The starting design is a 122-residue nanobody that sits against a PilZ domain-containing protein, with CDR3 running along a target strand and all three CDRs touching a neighboring helix. Every structure and binding effect here is computed, not measured.

Target sequence: MIVEHFSNGDLNLHVCNISAHGFMVDDAHSLSRGDRVIIRLPVVGRIEAYVIWTRDERAGFQFERIIRLDDFVAIIDTLQPNPRLRRNR

Starting nanobody: EVQLVESGGGLVQPGGSLTLSCAASGSISSANLLAWYRQAPGKKRELVAGISQSGLTIYMDSVKGRFTISRDNAKNSVYLQMNSLRAEDTAVYYCAAYFGIDMDRLRPRDYWGQGTLVTVSS

Modelled complex:
Amino acid sequence: MIVEHFSNGDLNLHVCNISAHGFMVDDAHSLSRGDRVIIRLPVVGRIEAYVIWTRDERAGFQFERIIRLDDFVAIIDTLQPNPRLRRNR
Amino acid sequence: EVQLVESGGGLVQPGGSLTLSCAASGSISSANLLAWYRQAPGKKRELVAGISQSGLTIYMDSVKGRFTISRDNAKNSVYLQMNSLRAEDTAVYYCAAYFGIDMDRLRPRDYWGQGTLVTVSS
């Protein structure tokens, strides 16, 4: 995904997981704690986030605001238009 | 991995009350969303109520003021208090827990119970 770094310009990062509070990448090689970025999400659009930890090539980001509950549900519905249950997982 | 088991369903008269419980086999404190869904025969499954990690709630319009979702992280449990029940509330009710979105598979990291039947009938 393209992530707009405030100082370093656009970065192409592999986003592994997105939650209502933030996201994680596994190819962070020039990020430091406190770095500020903008990411574009479905439903939400552009949202600011901060690096809160780095470890090896991974980095965790916290959004500047928690994604609204109804927006987070809408993102889930977009990815699962027929919410077929996982059988036992 | 988390297993979810619903209980508390049954037969109730219109205007009655039921409390649904959902017991989790593991911690739910980090779940981004805990939710109750329902599915009536021949209908699509629909979100009834949800509660975020921070305790914010959402309800479908037809249940606002009648249903209350709550969570107890110490007991790894989610509850749905259903009051003023109507015939149209008849459905199988499912508990779900969402732990974010898996961007490699482009699907939620979700776990579901097998459901509990609620029948509202005279």

Numbering is sequential along each chain, not Kabat or IMGT. In CDR3, Ile101 and Met103 form backbone hydrogen bonds with target Ile18 and Cys16, while Tyr98 and Pro108 rest on target Ile76. The binder's Leu33, Ser52 and Ile58 gather around target Leu69 on the helix.

The first mutant combines Arg105→Gly and Asp110→Glu in CDR3. Arg105 has no steady partner, and Asp110 only grazes target Gln80 and Arg86. The pair is predicted to weaken binding and is dropped. No reliable pose emerges, so contacts cannot explain the loss, though glycine may loosen the loop.

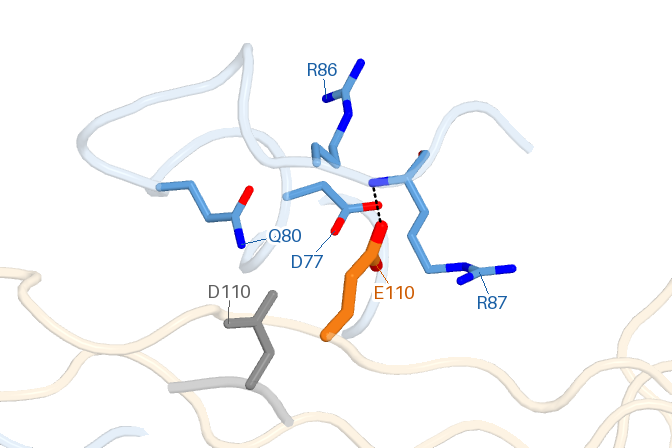
Asp110→Glu near target Gln80 and Arg86, with the old side chain in gray, the new one in orange and target residues in blue. Here and below, any dashes link polar atoms that lie close in one sampled model; the discussion ignores those that don't recur across predictions.

Arg105→Gln changes the same unpartnered arginine on its own. For predicted binding, this is inconsequential, and the starting design stays. Gln105 finds no steady contact either, which suggests that the positive charge here contributes little.

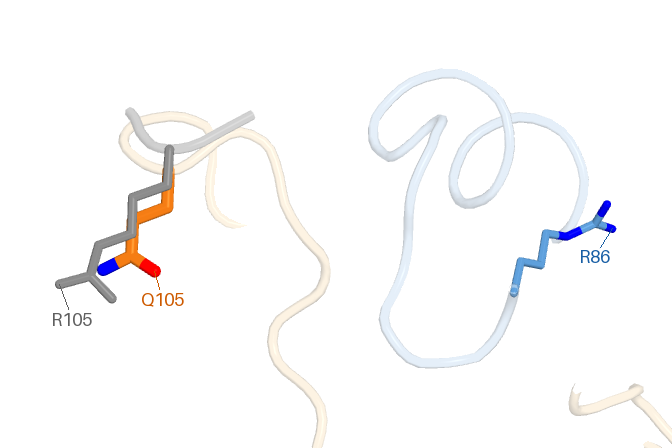
Arg105→Gln, shown with target Arg86.

Met103→Tyr replaces the CDR3 side chain lying across target Val15, Cys16 and Ile18. The mutation compromises predicted affinity and is not kept. The complex cannot be placed with confidence; a rigid aromatic ring may fit poorly where flexible methionine follows the strand.

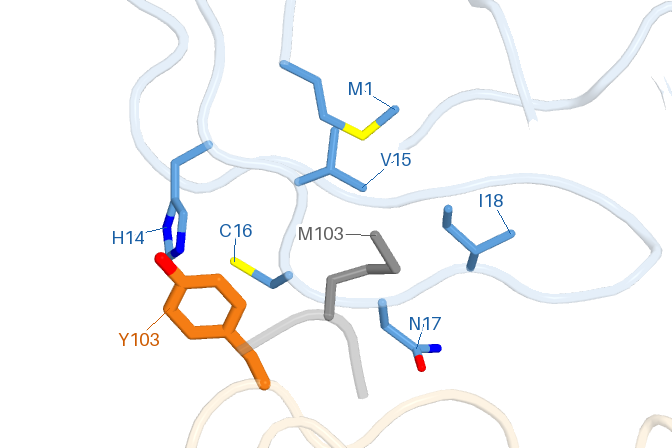
Met103→Tyr laid onto the earlier pose, beside target Val15, Cys16 and Ile18.

Gly100→Ile adds a branched side chain where CDR3 skims target Asn17, Ile18, Ser19 and Phe72. Relative to the starting design, it seems to disfavor complex formation in the model, so glycine stays. There is no trustworthy pose, but the loop plausibly passes too close to the target to accommodate isoleucine.

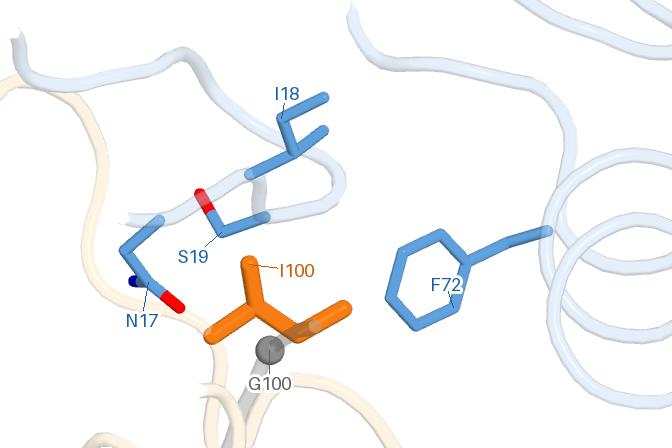
Gly100→Ile laid onto the earlier pose, among target Asn17, Ile18, Ser19 and Phe72.

In CDR2, Leu56→Glu alters a residue that just brushes target Leu69. Carrying it, the binder forms a stronger predicted interaction, making this the best design so far. Glu56 now packs against that leucine. Its methylene groups probably supply the contact, while its carboxylate tolerates water better than leucine's nonpolar tip.

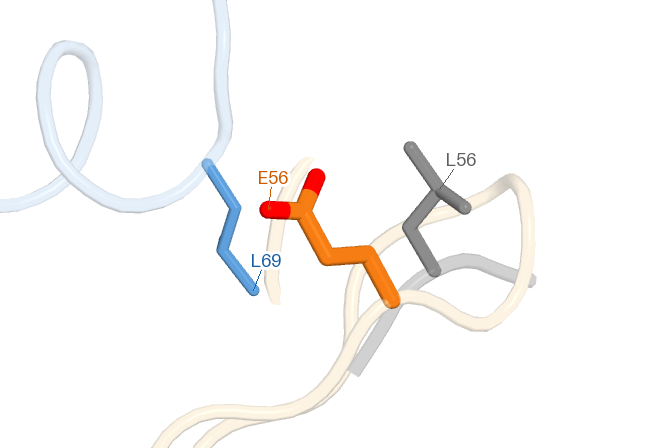
Leu56→Glu beside target Leu69.

With Glu56 in place, Ser52→Leu and Ile58→Phe enlarge two CDR2 residues that both lean on target Leu69. Predicted binding goes down sharply, and neither is kept. The mutant has no dependable pose. Crowding against the helix is a reasonable guess, but either mutation could be responsible.

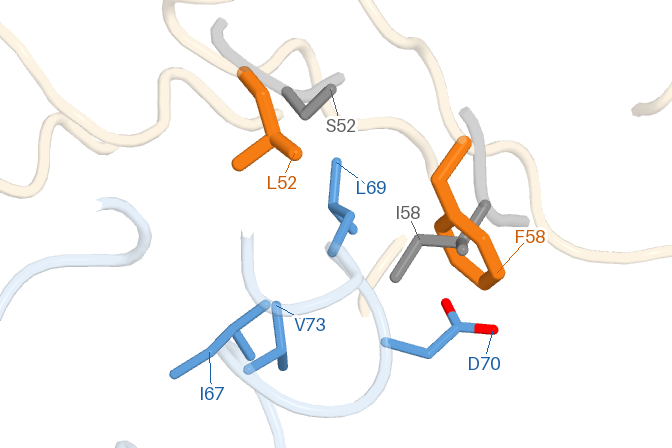
Ser52→Leu and Ile58→Phe around target Ile67, Leu69, Asp70 and Val73.

The next mutant pairs Ser54→Glu in CDR2 with Arg107→Gln in CDR3. Ser54 has no lasting contact, and Arg107 lightly touches target Leu79. Together they are predicted to strengthen binding, and both carry forward. Glu54 hydrogen-bonds to target His21 and lies against target Ile66, while Gln107 meets target Pro81. Glutamate seems to span a gap that serine cannot, although the credit cannot be divided between the mutations.

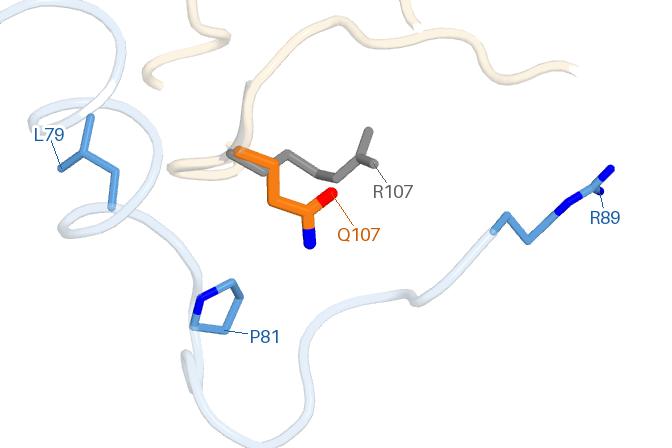
Arg107→Gln near target Leu79, Pro81 and Arg89.

Ile51→Phe in CDR2 and Arg109→Met in CDR3 change residues that, in the current pose, only graze target Leu69 and Asn17, respectively. For modelled binding, the pair is harmful and is set aside. The binder shifts, Phe51 has no steady contact, and Met109 stays marginal. Binder Asn32 and Leu47 actually gain contacts, so the contact changes do not readily explain the result.

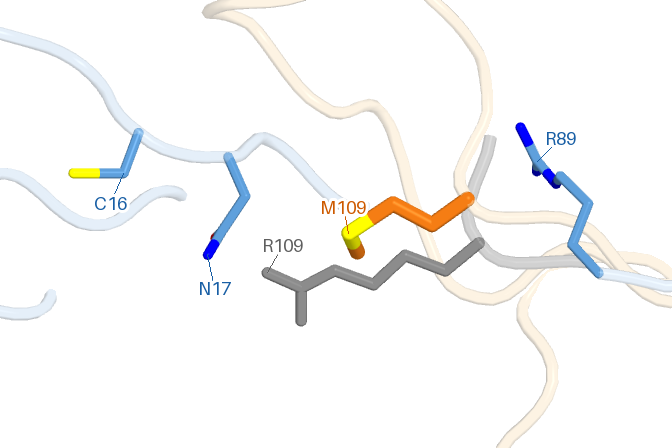
Arg109→Met near target Cys16, Asn17 and Arg89.

Asn32→Tyr comes with Asp102→Lys. Asn32, in CDR1, sits on target Ser19 and Phe72, while Asp102, in CDR3, brushes target Cys16 and Asn17. These mutations severely compromise predicted affinity and are discarded. With no reliable pose to inspect, the cause could be tyrosine's bulk, the charge reversal beside the strand, or both.

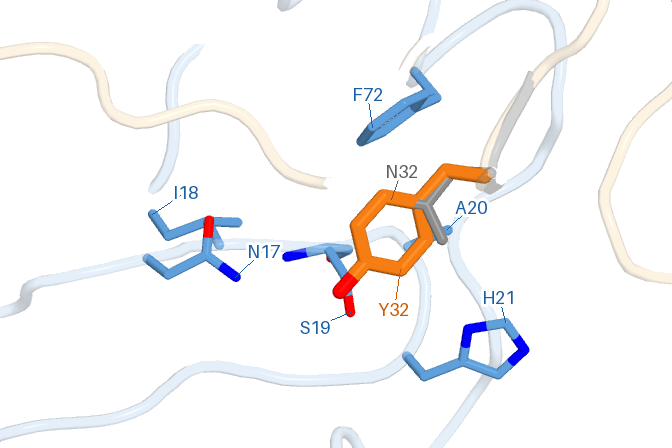
Asn32→Tyr laid onto the earlier pose, near target Ser19, Ala20, His21 and Phe72.

Asn32→Asp revisits that spot on target Ser19 and Phe72, while Gln107→Arg returns the residue touching target Pro81 to arginine. Relative to the best design so far, the pair seems to strongly favor complex formation in the model, and both are adopted. Asp32 keeps the old contacts and adds target Ala20, including a hydrogen bond to its backbone. Arg107 only grazes target Gln80. Elsewhere, binder Gln53 hydrogen-bonds to target His21, and binder Leu47 and Ile58 reach target Val73. A compact carboxylate is a good acceptor for a backbone NH and may help seat the binder, but its effect is not isolated from the arginine's.

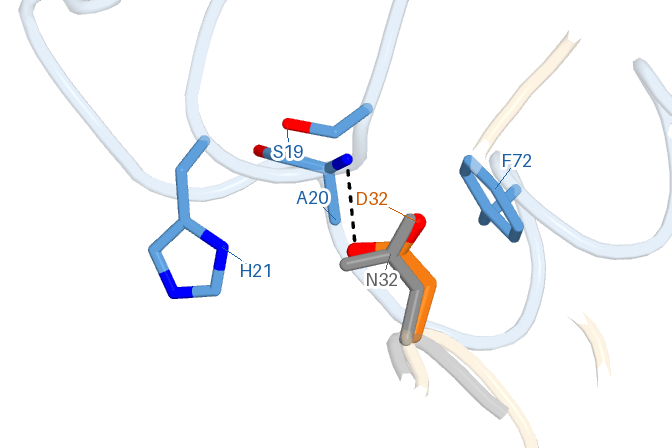
Asn32→Asp among target Ser19, Ala20, His21 and Phe72.

Tyr98→Leu and Ile101→Ala shrink two CDR3 side chains, the first resting on target Ile76 and the second on target Phe72 and Leu79. Carrying both, the binder forms a far weaker predicted interaction than the best design so far, so neither stays. No convincing pose results. Losing hydrophobic cover over the helix is a likely cause.

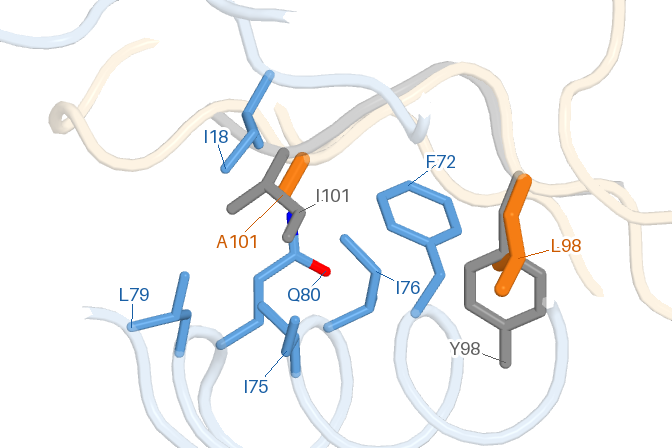
Tyr98→Leu and Ile101→Ala facing target Phe72, Ile76 and Leu79.

Glu54→Thr shortens the residue reaching target His21 and Ile66, and Met103→Ile puts a branch in the one lying along target Val15 through Ile18. Computed binding goes down, and the pair is dropped. Ile103 retains methionine's strand contacts, but Thr54 loses the hydrogen bond and hardly reaches target Ile66. Binder Leu33 also leaves target Leu69, and Glu56 loses a hydrogen bond it has by now formed to that residue's backbone. A looser hold around CDR2 may be the reason, though Ile103 could contribute.

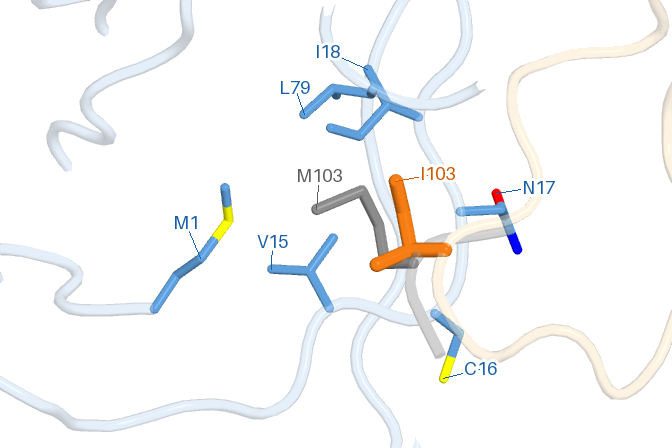
Met103→Ile along target Val15, Cys16, Asn17 and Ile18.

Ser52→Lys and Leu106→Tyr alter a CDR2 residue against target Leu69 and a CDR3 residue just touching target Leu79. They are predicted to weaken binding greatly and are rejected. Lys52 keeps its contact and adds a hydrogen bond to the backbone of target Ile67, while Tyr106 remains peripheral. However, binder Gln53, Glu56 and Ile58 each lose an interaction. As with the earlier leucine, a larger residue at position 52 may disturb its neighbors.

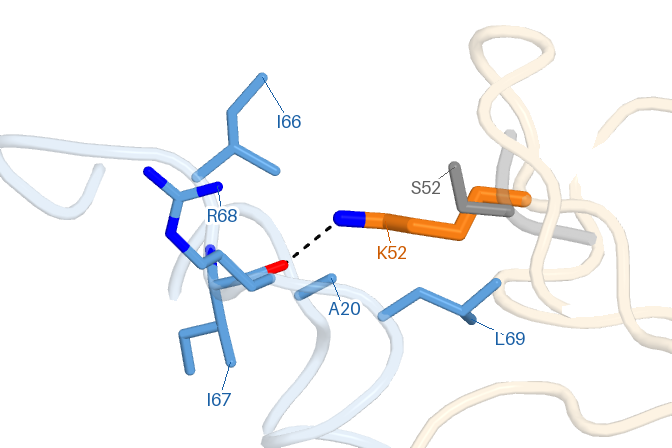
Ser52→Lys beside target Ile66, Ile67, Arg68 and Leu69.

Arg107→Gly removes a CDR3 side chain from a position that only skims target Gln80. For predicted binding, this is harmful, so arginine stays. Gly107 forms a backbone hydrogen bond with that glutamine, but the pose shifts, taking binder Leu33 off target Leu69 and binder Gln53 off target His21. Glycine's freedom may let CDR3 settle at the expense of the other loops.

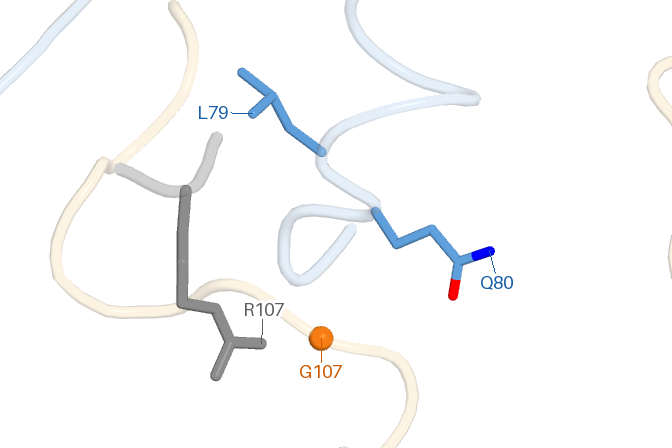
Arg107→Gly near target Leu79 and Gln80, with the old binder laid onto the new pose.

Asp104→Ile and Arg109→Tyr replace CDR3 residues that hydrogen-bond to target His14 and Asn17, respectively. The mutations badly compromise expected affinity and are not kept. Ile104 still touches the histidine but has no side-chain group to bond with it, and Tyr109 merely brushes target Arg89. Binder Leu33 also loses target Leu69. These polar target residues probably need well-placed hydrogen-bonding partners.

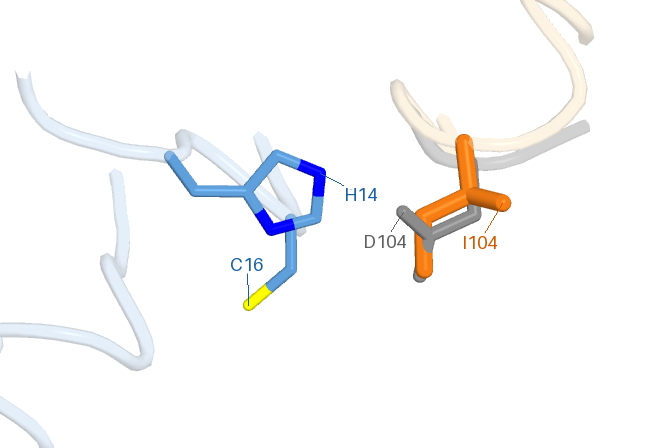
Asp104→Ile beside target His14 and Cys16.

Tyr98→Val and Pro108→Ser change two CDR3 residues resting on target Ile76, with the proline also meeting target Gln80. The pair seems to leave modelled complex formation unaffected, and the best design so far stands. Val98 makes only glancing contacts, while Ser108 still reaches target Ile76. New packing of binder Ile101 and Met103 against the helix may offset the losses, which include contacts with target Val73.

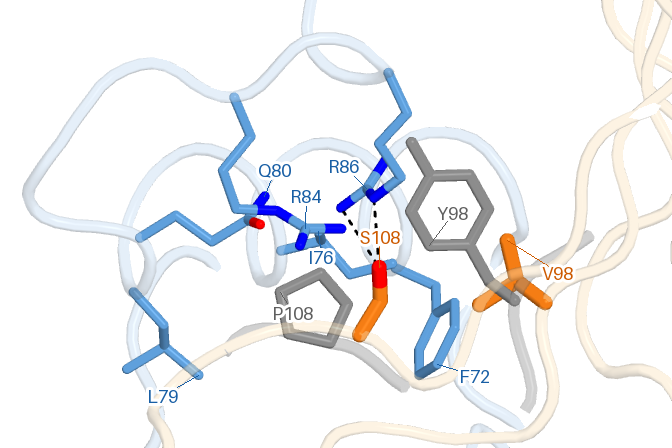
Tyr98→Val and Pro108→Ser near target Phe72, Ile76 and Gln80.

Ile101→Leu is paired with Asp110→Trp. Ile101 bonds to the backbone of target Ile18 and lies against target Phe72 and Leu79, while Asp110 grazes target Gln80. Carrying these mutations, the binder forms a much weaker predicted interaction, and both are dropped. The pose shifts, moving Leu101 to target Ser19, Gly22, Phe23 and Met24, with Trp110 on target Ile76. Either the altered branching or the large indole may pull CDR3 out of position.

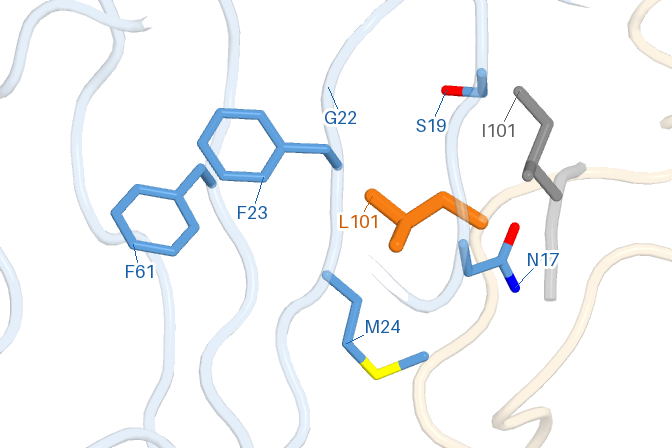
Ile101→Leu near target Ser19, Gly22, Phe23 and Met24, with the old binder laid onto the new pose.

The best design overall carries Asn32→Asp, Ser54→Glu and Leu56→Glu, with position 107 back to arginine. It has a confidently modelled interface and is predicted to bind far better than the start.

Its sequence: EVQLVESGGGLVQPGGSLTLSCAASGSISSADLLAWYRQAPGKKRELVAGISQEGETIYMDSVKGRFTISRDNAKNSVYLQMNSLRAEDTAVYYCAAYFGIDMDRLRPRDYWGQGTLVTVSS

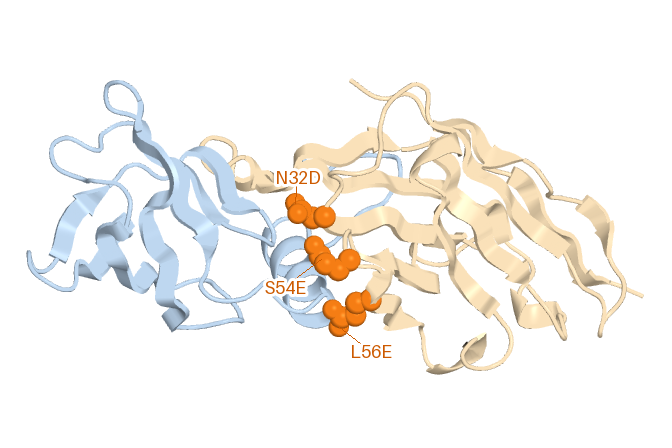
The whole final complex, with the target in pale blue, the binder in pale orange and the side chains that differ from the start as orange spheres.

Against this target, the predictions favor a CDR3 that pairs its backbone with target Cys16 and Ile18, using glycine at binder position 100, isoleucine at 101 and flexible methionine at 103. Binder Asp104 and Arg109 supply polar partners for target His14 and Asn17. The predictions also favor acidic residues of suitable reach: a short Asp32 for the backbone of target Ala20, a longer Glu54 for target His21, and Glu56 against target Leu69. Of those three, only Glu56 is tested alone. Around that same leucine, the favored binder keeps Ser52 small and Leu33 and Ile58 aliphatic.

There is some latitude, since Gln105 is tolerated, as is Val98 together with Ser108. The predictions argue against bulk at binder position 100, a ring at 103 and glycine at 107. From paired mutations only, they also argue against large residues at 32, 52 and 58, and against replacing Ile101 or the polar pair at 104 and 109. Above all, they favor keeping the strand, the His21 loop and the helix of the target engaged together over gaining one contact at the cost of the others.